# Tuning an antibody against the helices of TraM

A histidine sits among methionines and an isoleucine on one helix of TraM, a transcriptional repressor from Brucella intermedia. This polar ring in greasy surroundings lies at the heart of the site covered by our binder, an antibody Fv. All structures and outcomes here are computed, and none has been checked by experiment.

The target: MGREDLESLAVDALVEHRKLAAKAEALFGDLPEEQRNGSSPGGPAYLGYVKAMIAMHAQMTALSSLLGVLGYVPAVPEP

The starting design: VH: EVQLVQSGAELKKPGESLKISCKASGYNFTGQYMVWVRQMPGEGLEWMGSIFPILSFTRYSLSFEGRVTFSVDKSTTTAYLQWSSLKVSDSAIYYCARHVLRPSGDSRLDPWGQGTLVTVSS VL: DIVMTQSPSSLSASVGDRVTITCRASQSIGGYLNWYQQKPGKAPKVLIYAARSLESGIPSRFSGSGSGSHFTLTISSLQPEDFATYYCQETWLILLLTFGQGTKVEIK

Structure prediction before any mutation:
Amino acid sequence: MGREDLESLAVDALVEHRKLAAKAEALFGDLPEEQRNGSSPGGPAYLGYVKAMIAMHAQMTALSSLLGVLGYVPAVPEP
Amino acid sequence: EVQLVQSGAELKKPGESLKISCKASGYNFTGQYMVWVRQMPGEGLEWMGSIFPILSFTRYSLSFEGRVTFSVDKSTTTAYLQWSSLKVSDSAIYYCARHVLRPSGDSRLDPWGQGTLVTVSS
Amino acid sequence: DIVMTQSPSSLSASVGDRVTITCRASQSIGGYLNWYQQKPGKAPKVLIYAARSLESGIPSRFSGSGSGSHFTLTISSLQPEDFATYYCQETWLILLLTFGQGTKVEIK
Repeated sequence: MGREDLESLAVDALVEHRKLAAKAEALFGDLPEEQRNGSSPGGPAYLGYVKAMIAMHAQMTALSSLLGVLGYVPAVPEP
Repeated sequence: EVQLVQSGAELKKPGESLKISCKASGYNFTGQYMVWVRQMPGEGLEWMGSIFPILSFTRYSLSFEGRVTFSVDKSTTTAYLQWSSLKVSDSAIYYCARHVLRPSGDSRLDPWGQGTLVTVSS
Repeated sequence: DIVMTQSPSSLSASVGDRVTITCRASQSIGGYLNWYQQKPGKAPKVLIYAARSLESGIPSRFSGSGSGSHFTLTISSLQPEDFATYYCQETWLILLLTFGQGTKVEIK
């Protein structure tokens, strides 16, 4: 696989990373304050946040592998 | 009243092991990242890596992978940074910080611990 | 990693001066940038988040601007307590955080 193809895969993975990160950030922001500050146990909203964090971490493994093979973080084209 | 209180200064010799601590209070410890940052004498801030306590997911920066280990004790809401074999070049101040995830770019490192000075010399 | 480059590395200024510090990212990071202040012997603290939002309790003489890959921190009227080192930090890559190398501000 050539460098241009590898770079394209890395760019796609970086875009996906930002998408998953934004989802986790939004779900954290939607949590009731008691769940953000730890004064209340979990619940469906907290579980949704944790699931988004798991998805982001799982995808990060693939992203880290791609960046390791490529040797640099490529620029993501602006829309 | 979110607080991160770090263990005291350490004076060590090369080759010794070390484990320093960061005690967290006032927030949901298991649901947010803990970040470790190194600051070498007279130098800037250097991200070492992060740990997500619920699942102990870790991410180390390339410079620190294999050099340090992050861990947590959820029952005491304490994060740990440890070396198996210190080098003189590990002499630095080490900070812990909470990574607050927020939408719309509102994410930031807040608060920071007070720092732990580690001095490694013969 | 996304490389964050600050300029200048240090500067000296008088009380009352307008001070500008720049931060450049090696690729576009949108508005995903924070500024931290670190006084000697102290932990860093947040000044600005999301490129231009002022953290609670920070004096209004501090402001942030920019987006994409070029950002500035401005102190409109430098005060004696502003003697510190300032760091930018990208927050686009949540799991690969990067700081600028810092800018030391000295008061004449």

Numbering runs sequentially along each chain, without an antibody numbering scheme. Binder residues carry VH or VL, and unlabelled residues, like that histidine, H57, belong to the target. Each trial builds on the best design so far and is compared with it.

## Trial 1: VH F52I

VH F52, in CDR-H2, rests against M53 and H57. Is predicted binding preserved with isoleucine here?

Prediction: No, it's reduced, and the starting design stays.

Isoleucine keeps M53 but loses H57. The pose shifts, and VH N28 gives up its hydrogen bonds to Y46 and the Q35 backbone. A broad ring probably fills this spot better than a short, branched side chain.

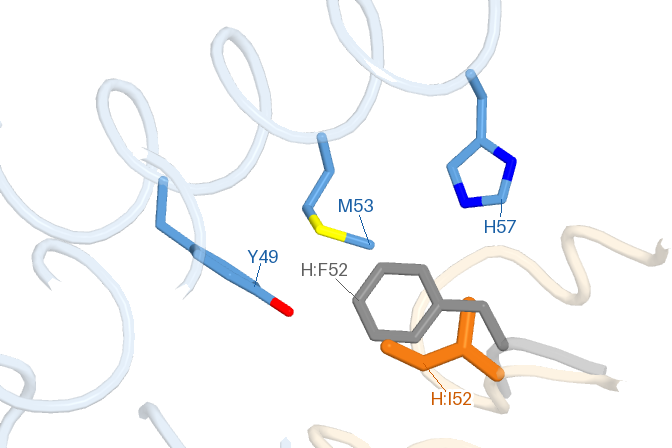
VH F52I near Y49, M53 and H57, with the old binder overlaid on the new pose, the old side chain gray, the new one orange and target residues blue. The close-ups each come from a single predicted structure, whose polar contacts are dashed; the discussion ignores those that don't recur across predictions.

## Trial 2: VH M34I

VH M34, in CDR-H1, has no lasting contact with the target. Is isoleucine a neutral change for predicted binding?

Prediction: No, it's beneficial. VH M34I is carried forward.

Isoleucine makes no steady contact either. VL L95 gains L63, while VH Y33 loses M56 and VH S107 loses its hydrogen bond to E25. These contacts don't explain the gain, which may come from packing beneath the loop.

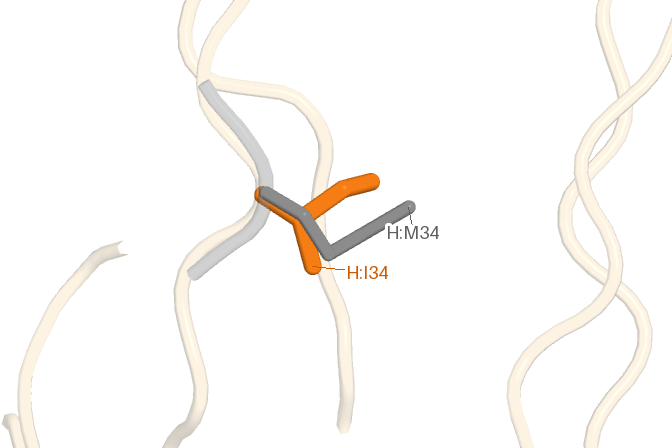
VH M34I, with no target residue close enough to draw.

## Trial 3: VH Y27H, L55R and F57W

VH Y27, in CDR-H1, grazes R36, N37 and G38. In CDR-H2, VH L55 lies against I54, and VH F57 against I54 and H57. Would you keep this variant or drop it?

Prediction: Drop it; binding suffers badly.

Tryptophan retains both partners, but arginine loses I54, and the histidine's neighbor VH N28 loses hydrogen bonds to the target's backbone. A charge plausibly suits I54 poorly, though no mutation can be blamed individually.

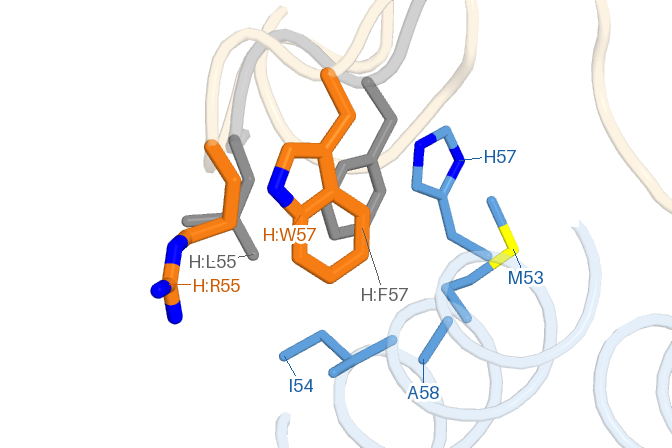
VH F57W and L55R near M53, I54, H57 and A58.

## Trial 4: VL S28N and Y32Q

In CDR-L1, VL S28 hydrogen-bonds to E78 and VL Y32 leans on R18. What is the predicted binding consequence?

Prediction: Decline. It is a large one, so neither mutation stays.

Asparagine touches E78 without the hydrogen bond, and glutamine only brushes R18. Either loss could matter, since hydroxyls pair well with carboxylates and aromatic rings with arginine.

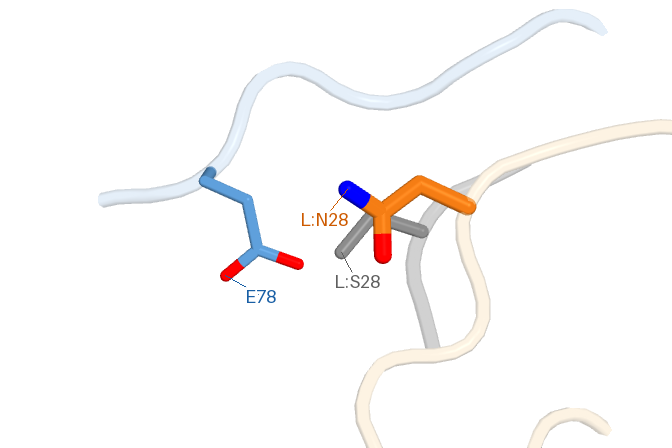
VL S28N beside E78.

## Trial 5: VL Y32H

This mutation changes only VL Y32, the tyrosine against R18. If we introduce histidine, does predicted binding go down?

Prediction: Yes, it drops, and tyrosine stays.

Histidine finds no steady partner. Together with the glutamine variant, this suggests that reaching R18 takes a larger ring.

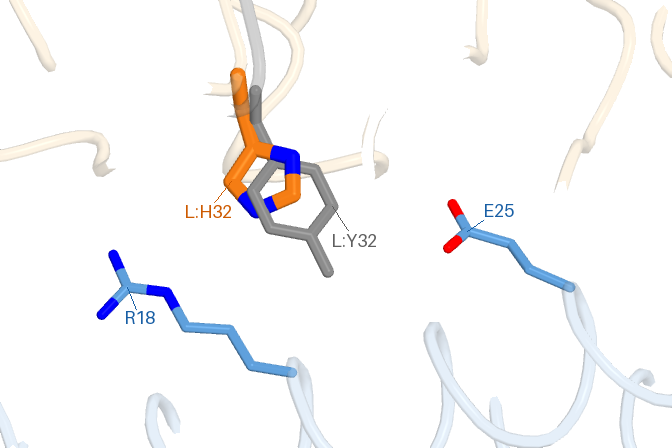
VL Y32H near R18 and E25.

## Trial 6: VH F52D

In the best design so far, VH F52 sits against M53. Does aspartate reduce the predicted affinity?

Prediction: Yes, sharply, so it is discarded.

Aspartate hardly reaches M53 or H57, and VH N28 loses Y46. Like isoleucine, it lacks the ring, and it probably pays extra for putting a charge beside methionine.

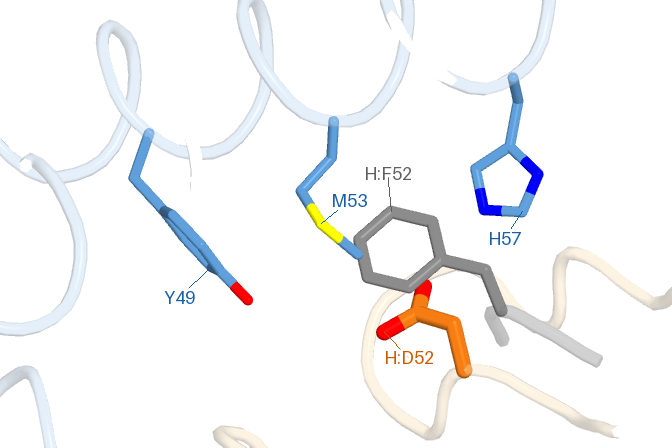
VH F52D near Y49, M53 and H57.

## Trial 7: VH F52I and R59L

VH F52 contacts M53, while VH R59, further along CDR-H2, lies against M60. Is predicted binding preserved when both change?

Prediction: No, it's reduced, and both are left behind.

Isoleucine just skims M53, and leucine skims H57 and M60. Both may be too short. VH F52I has already fared worse alone, so the leucine's own effect is unclear.

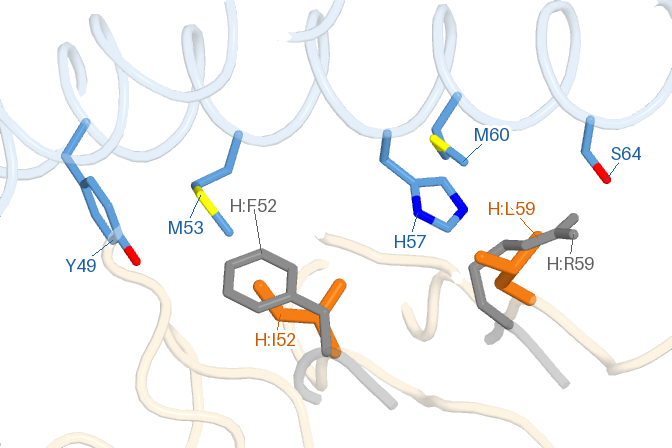
VH R59L and F52I near Y49, M53, H57, M60 and S64.

## Trial 8: VH Q32L, VH F57H and VL L93T

VH Q32, in CDR-H1, touches F28, and VH F57 covers I54 and H57. VL L93, in CDR-L3, meets H17 and V73. Is this combination neutral for predicted binding?

Prediction: No, it's strongly detrimental, and nothing carries forward.

Leucine keeps F28. The new histidine hydrogen-bonds to the target's H57 but loses I54, as does VH L55, and threonine makes only glancing contacts. Lost hydrophobic packing may outweigh the new bond, though the mutations can't be separated.

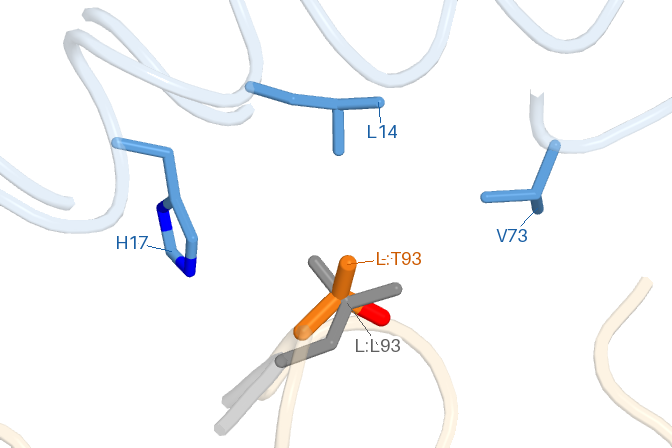
VL L93T near L14, H17 and V73.

## Trial 9: VH Y27N

VH Y27 only brushes the stretch from R36 to G38. Would you keep or drop asparagine here?

Prediction: Drop it; binding suffers.

Asparagine grazes N37, while VH N28 loses hydrogen bonds to Q35, R36 and Y46. The Q35 and R36 bonds also vanish in the variant containing VH Y27H, so tyrosine may hold the loop in position.

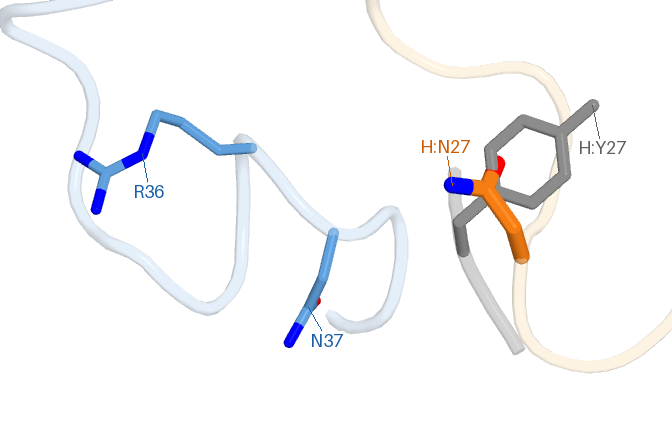
VH Y27N near R36 and N37.

## Trial 10: VH N28Q

VH N28 hydrogen-bonds to Y46 and the backbones of Q35 and R36, and nestles against G38 and Y46. What does glutamine mean for predicted binding?

Prediction: Decline. Asparagine stays.

Glutamine still touches G38 and Y46, but the hydrogen bonds are gone. The amide is the same, so the extra methylene probably spoils the geometry.

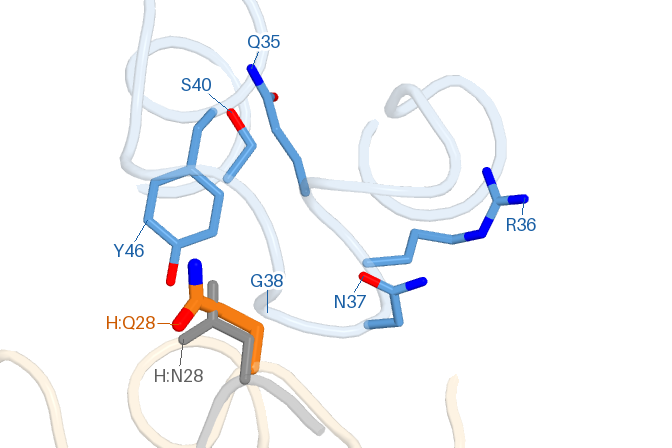
VH N28Q near Q35, R36, N37, G38, S40 and Y46.

## Trial 11: VH Q32Y

VH Q32 rests on F28. If we introduce tyrosine, does predicted binding go down?

Prediction: Yes, it drops steeply, and glutamine stays.

Tyrosine keeps F28 and adds a hydrogen bond to the R36 backbone, so local contacts don't explain the result. Across the interface, VL Q27 loses P74 and A75, hinting that the bulkier residue changes how the Fv sits.

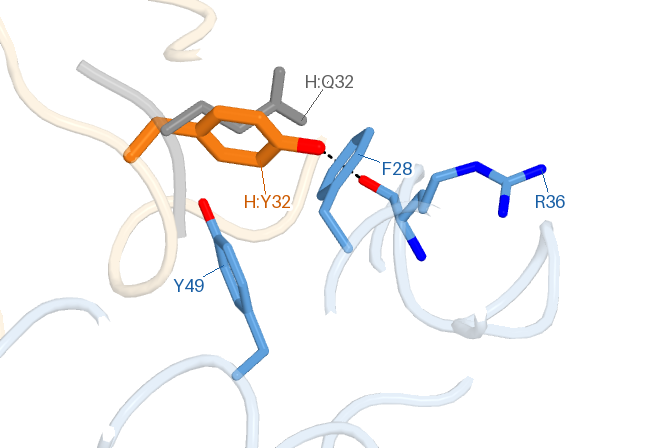
VH Q32Y near F28, R36 and Y49.

## Trial 12: VH F57Y, VH R59F and VL L93W

VH F57 contacts I54 and H57, VH R59 contacts M60, and VL L93 contacts H17 and V73. Do these mutations reduce the predicted affinity?

Prediction: Yes, greatly. None is kept.

Tyrosine holds H57 but loses I54, and phenylalanine keeps M60. Tryptophan moves onto L14, R18 and V76, while VL W92 loses L14. The adjacent tryptophans may compete for room, but that is only one possible cause.

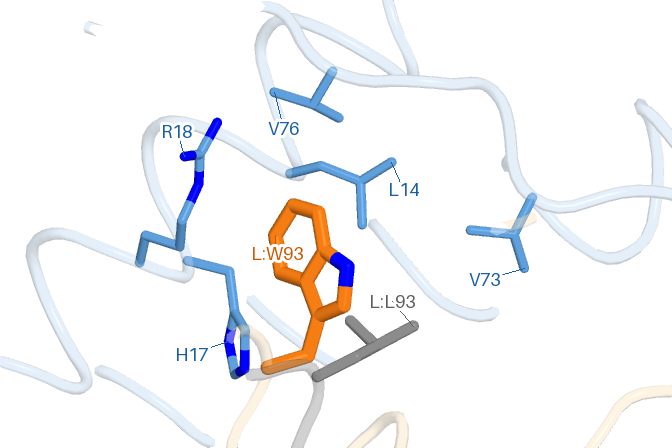
VL L93W near L14, H17, R18, V73 and V76.

## Trial 13: VH H99F and P103K

In CDR-H3, VH H99 has no steady target contact, and VH P103 sits against E25 and A26. Is predicted binding preserved?

Prediction: Preserved and improved. Both mutations join the best design so far.

Phenylalanine makes no steady contact, while lysine lies against E25, a plausible charge match. VH R102 also loses its close approach to the like-charged R36. Better electrostatics or a better-supported loop could be responsible, and neither mutation is tested alone.

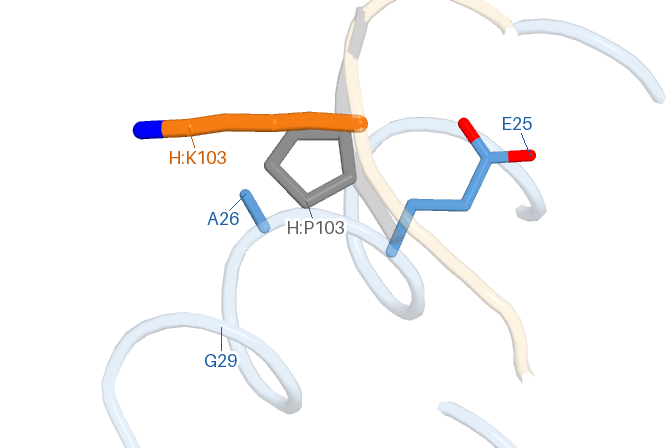
VH P103K near E25, A26 and G29.

## Trial 14: VH Y33K, VH F57I and VL S28G

VH Y33, in CDR-H1, presses on M53 and H57 and hydrogen-bonds to the latter. VH F57 covers I54 and H57, while VL S28 currently has no steady partner. Is this set neutral for predicted binding?

Prediction: No, it's detrimental, so it is set aside.

Lysine keeps the packing without the hydrogen bond, isoleucine loses I54, and glycine has no steady partner. Removing the rings around H57 is a likely cause, though not an isolated one.

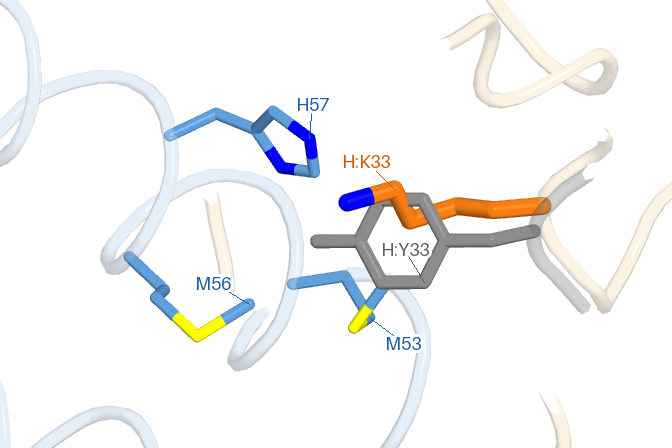
VH Y33K near M53, M56 and H57.

## Trial 15: VH G31L, I54L and L101M

VH G31, in CDR-H1, hydrogen-bonds through its backbone to Y46 and Y49. VH I54, in CDR-H2, touches Y46 and V50, and VH L101, in CDR-H3, touches E25 and M53. Would you keep this variant or drop it?

Prediction: Keep it; binding improves. All three carry forward.

VH L31 packs against both tyrosines and retains the Y49 bond, while VH L54 keeps only V50. VH M101 adds A21 and M56, and VH N28 gains hydrogen bonds to the N37 and G38 backbones. Fuller hydrophobic packing probably helps, but the credit belongs to the set.

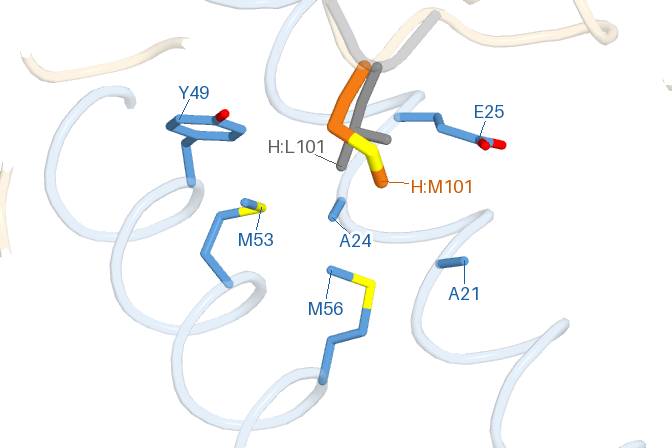
VH L101M near A21, A24, E25, Y49, M53 and M56.

## Trial 16: VH Y27A, VH L31F and VL L93F

VH Y27 grazes R36 and N37. VH L31 lies against Y46 and Y49, hydrogen-bonding to the latter, and VL L93 meets H17 and V73. What is the predicted binding consequence?

Prediction: None. The result is about level, so the best design so far stays.

VH F31 spreads onto L31, Q35 through G38, and V50, but loses the Y49 bond. VL F93 switches to L14. Alanine barely reaches N37, and VH N28 again loses hydrogen bonds. Added packing may offset the lost bonds.

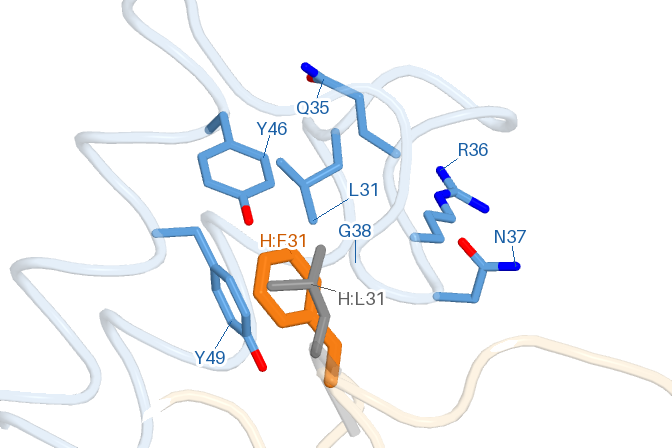
VH L31F near L31, Q35, R36, N37, G38, Y46 and Y49.

## What TraM wants from a binder

The overall best comes from trial 15 and carries VH G31L, M34I, I54L, H99F, L101M and P103K. It is predicted to bind far better than the start, with a confidently modelled interface.

The final design: VH: EVQLVQSGAELKKPGESLKISCKASGYNFTLQYIVWVRQMPGEGLEWMGSIFPLLSFTRYSLSFEGRVTFSVDKSTTTAYLQWSSLKVSDSAIYYCARFVMRKSGDSRLDPWGQGTLVTVSS VL: DIVMTQSPSSLSASVGDRVTITCRASQSIGGYLNWYQQKPGKAPKVLIYAARSLESGIPSRFSGSGSGSHFTLTISSLQPEDFATYYCQETWLILLLTFGQGTKVEIK

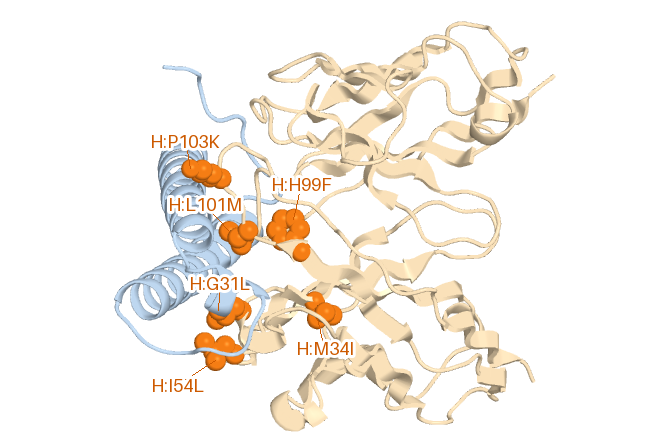
The final complex, with the target pale blue, the binder pale orange and side chains that differ from the start as orange spheres.

Around M53, I54 and H57, the predictions favor aromatic and hydrophobic cover. The clearest case is phenylalanine at VH 52, supported by VH Y33, L55 and F57, which change only in combinations. On the light-chain side, they favor VL Y32 against R18, while VL W92, L93, I94 and L95 cover the surface from L14 and H17 to M60.

From Q35 to G38, they favor asparagine at VH 28 for hydrogen bonds to the target's backbone, with VH Y27 apparently bracing it. Near E25, they favor a long, flexible VH M101 and a positive VH K103, and against Y46 and Y49 a hydrophobic VH L31, each as part of a group. Isoleucine at VH 34 is favored despite having no steady contact.

The predictions disfavor a smaller or acidic residue at VH 52, smaller polar replacements for VL Y32, a longer amide at VH 28 and tyrosine at VH 32. They also caution against trading away contact with the target's I54, which is missing at VH 55 or VH 57 in several poorer variants.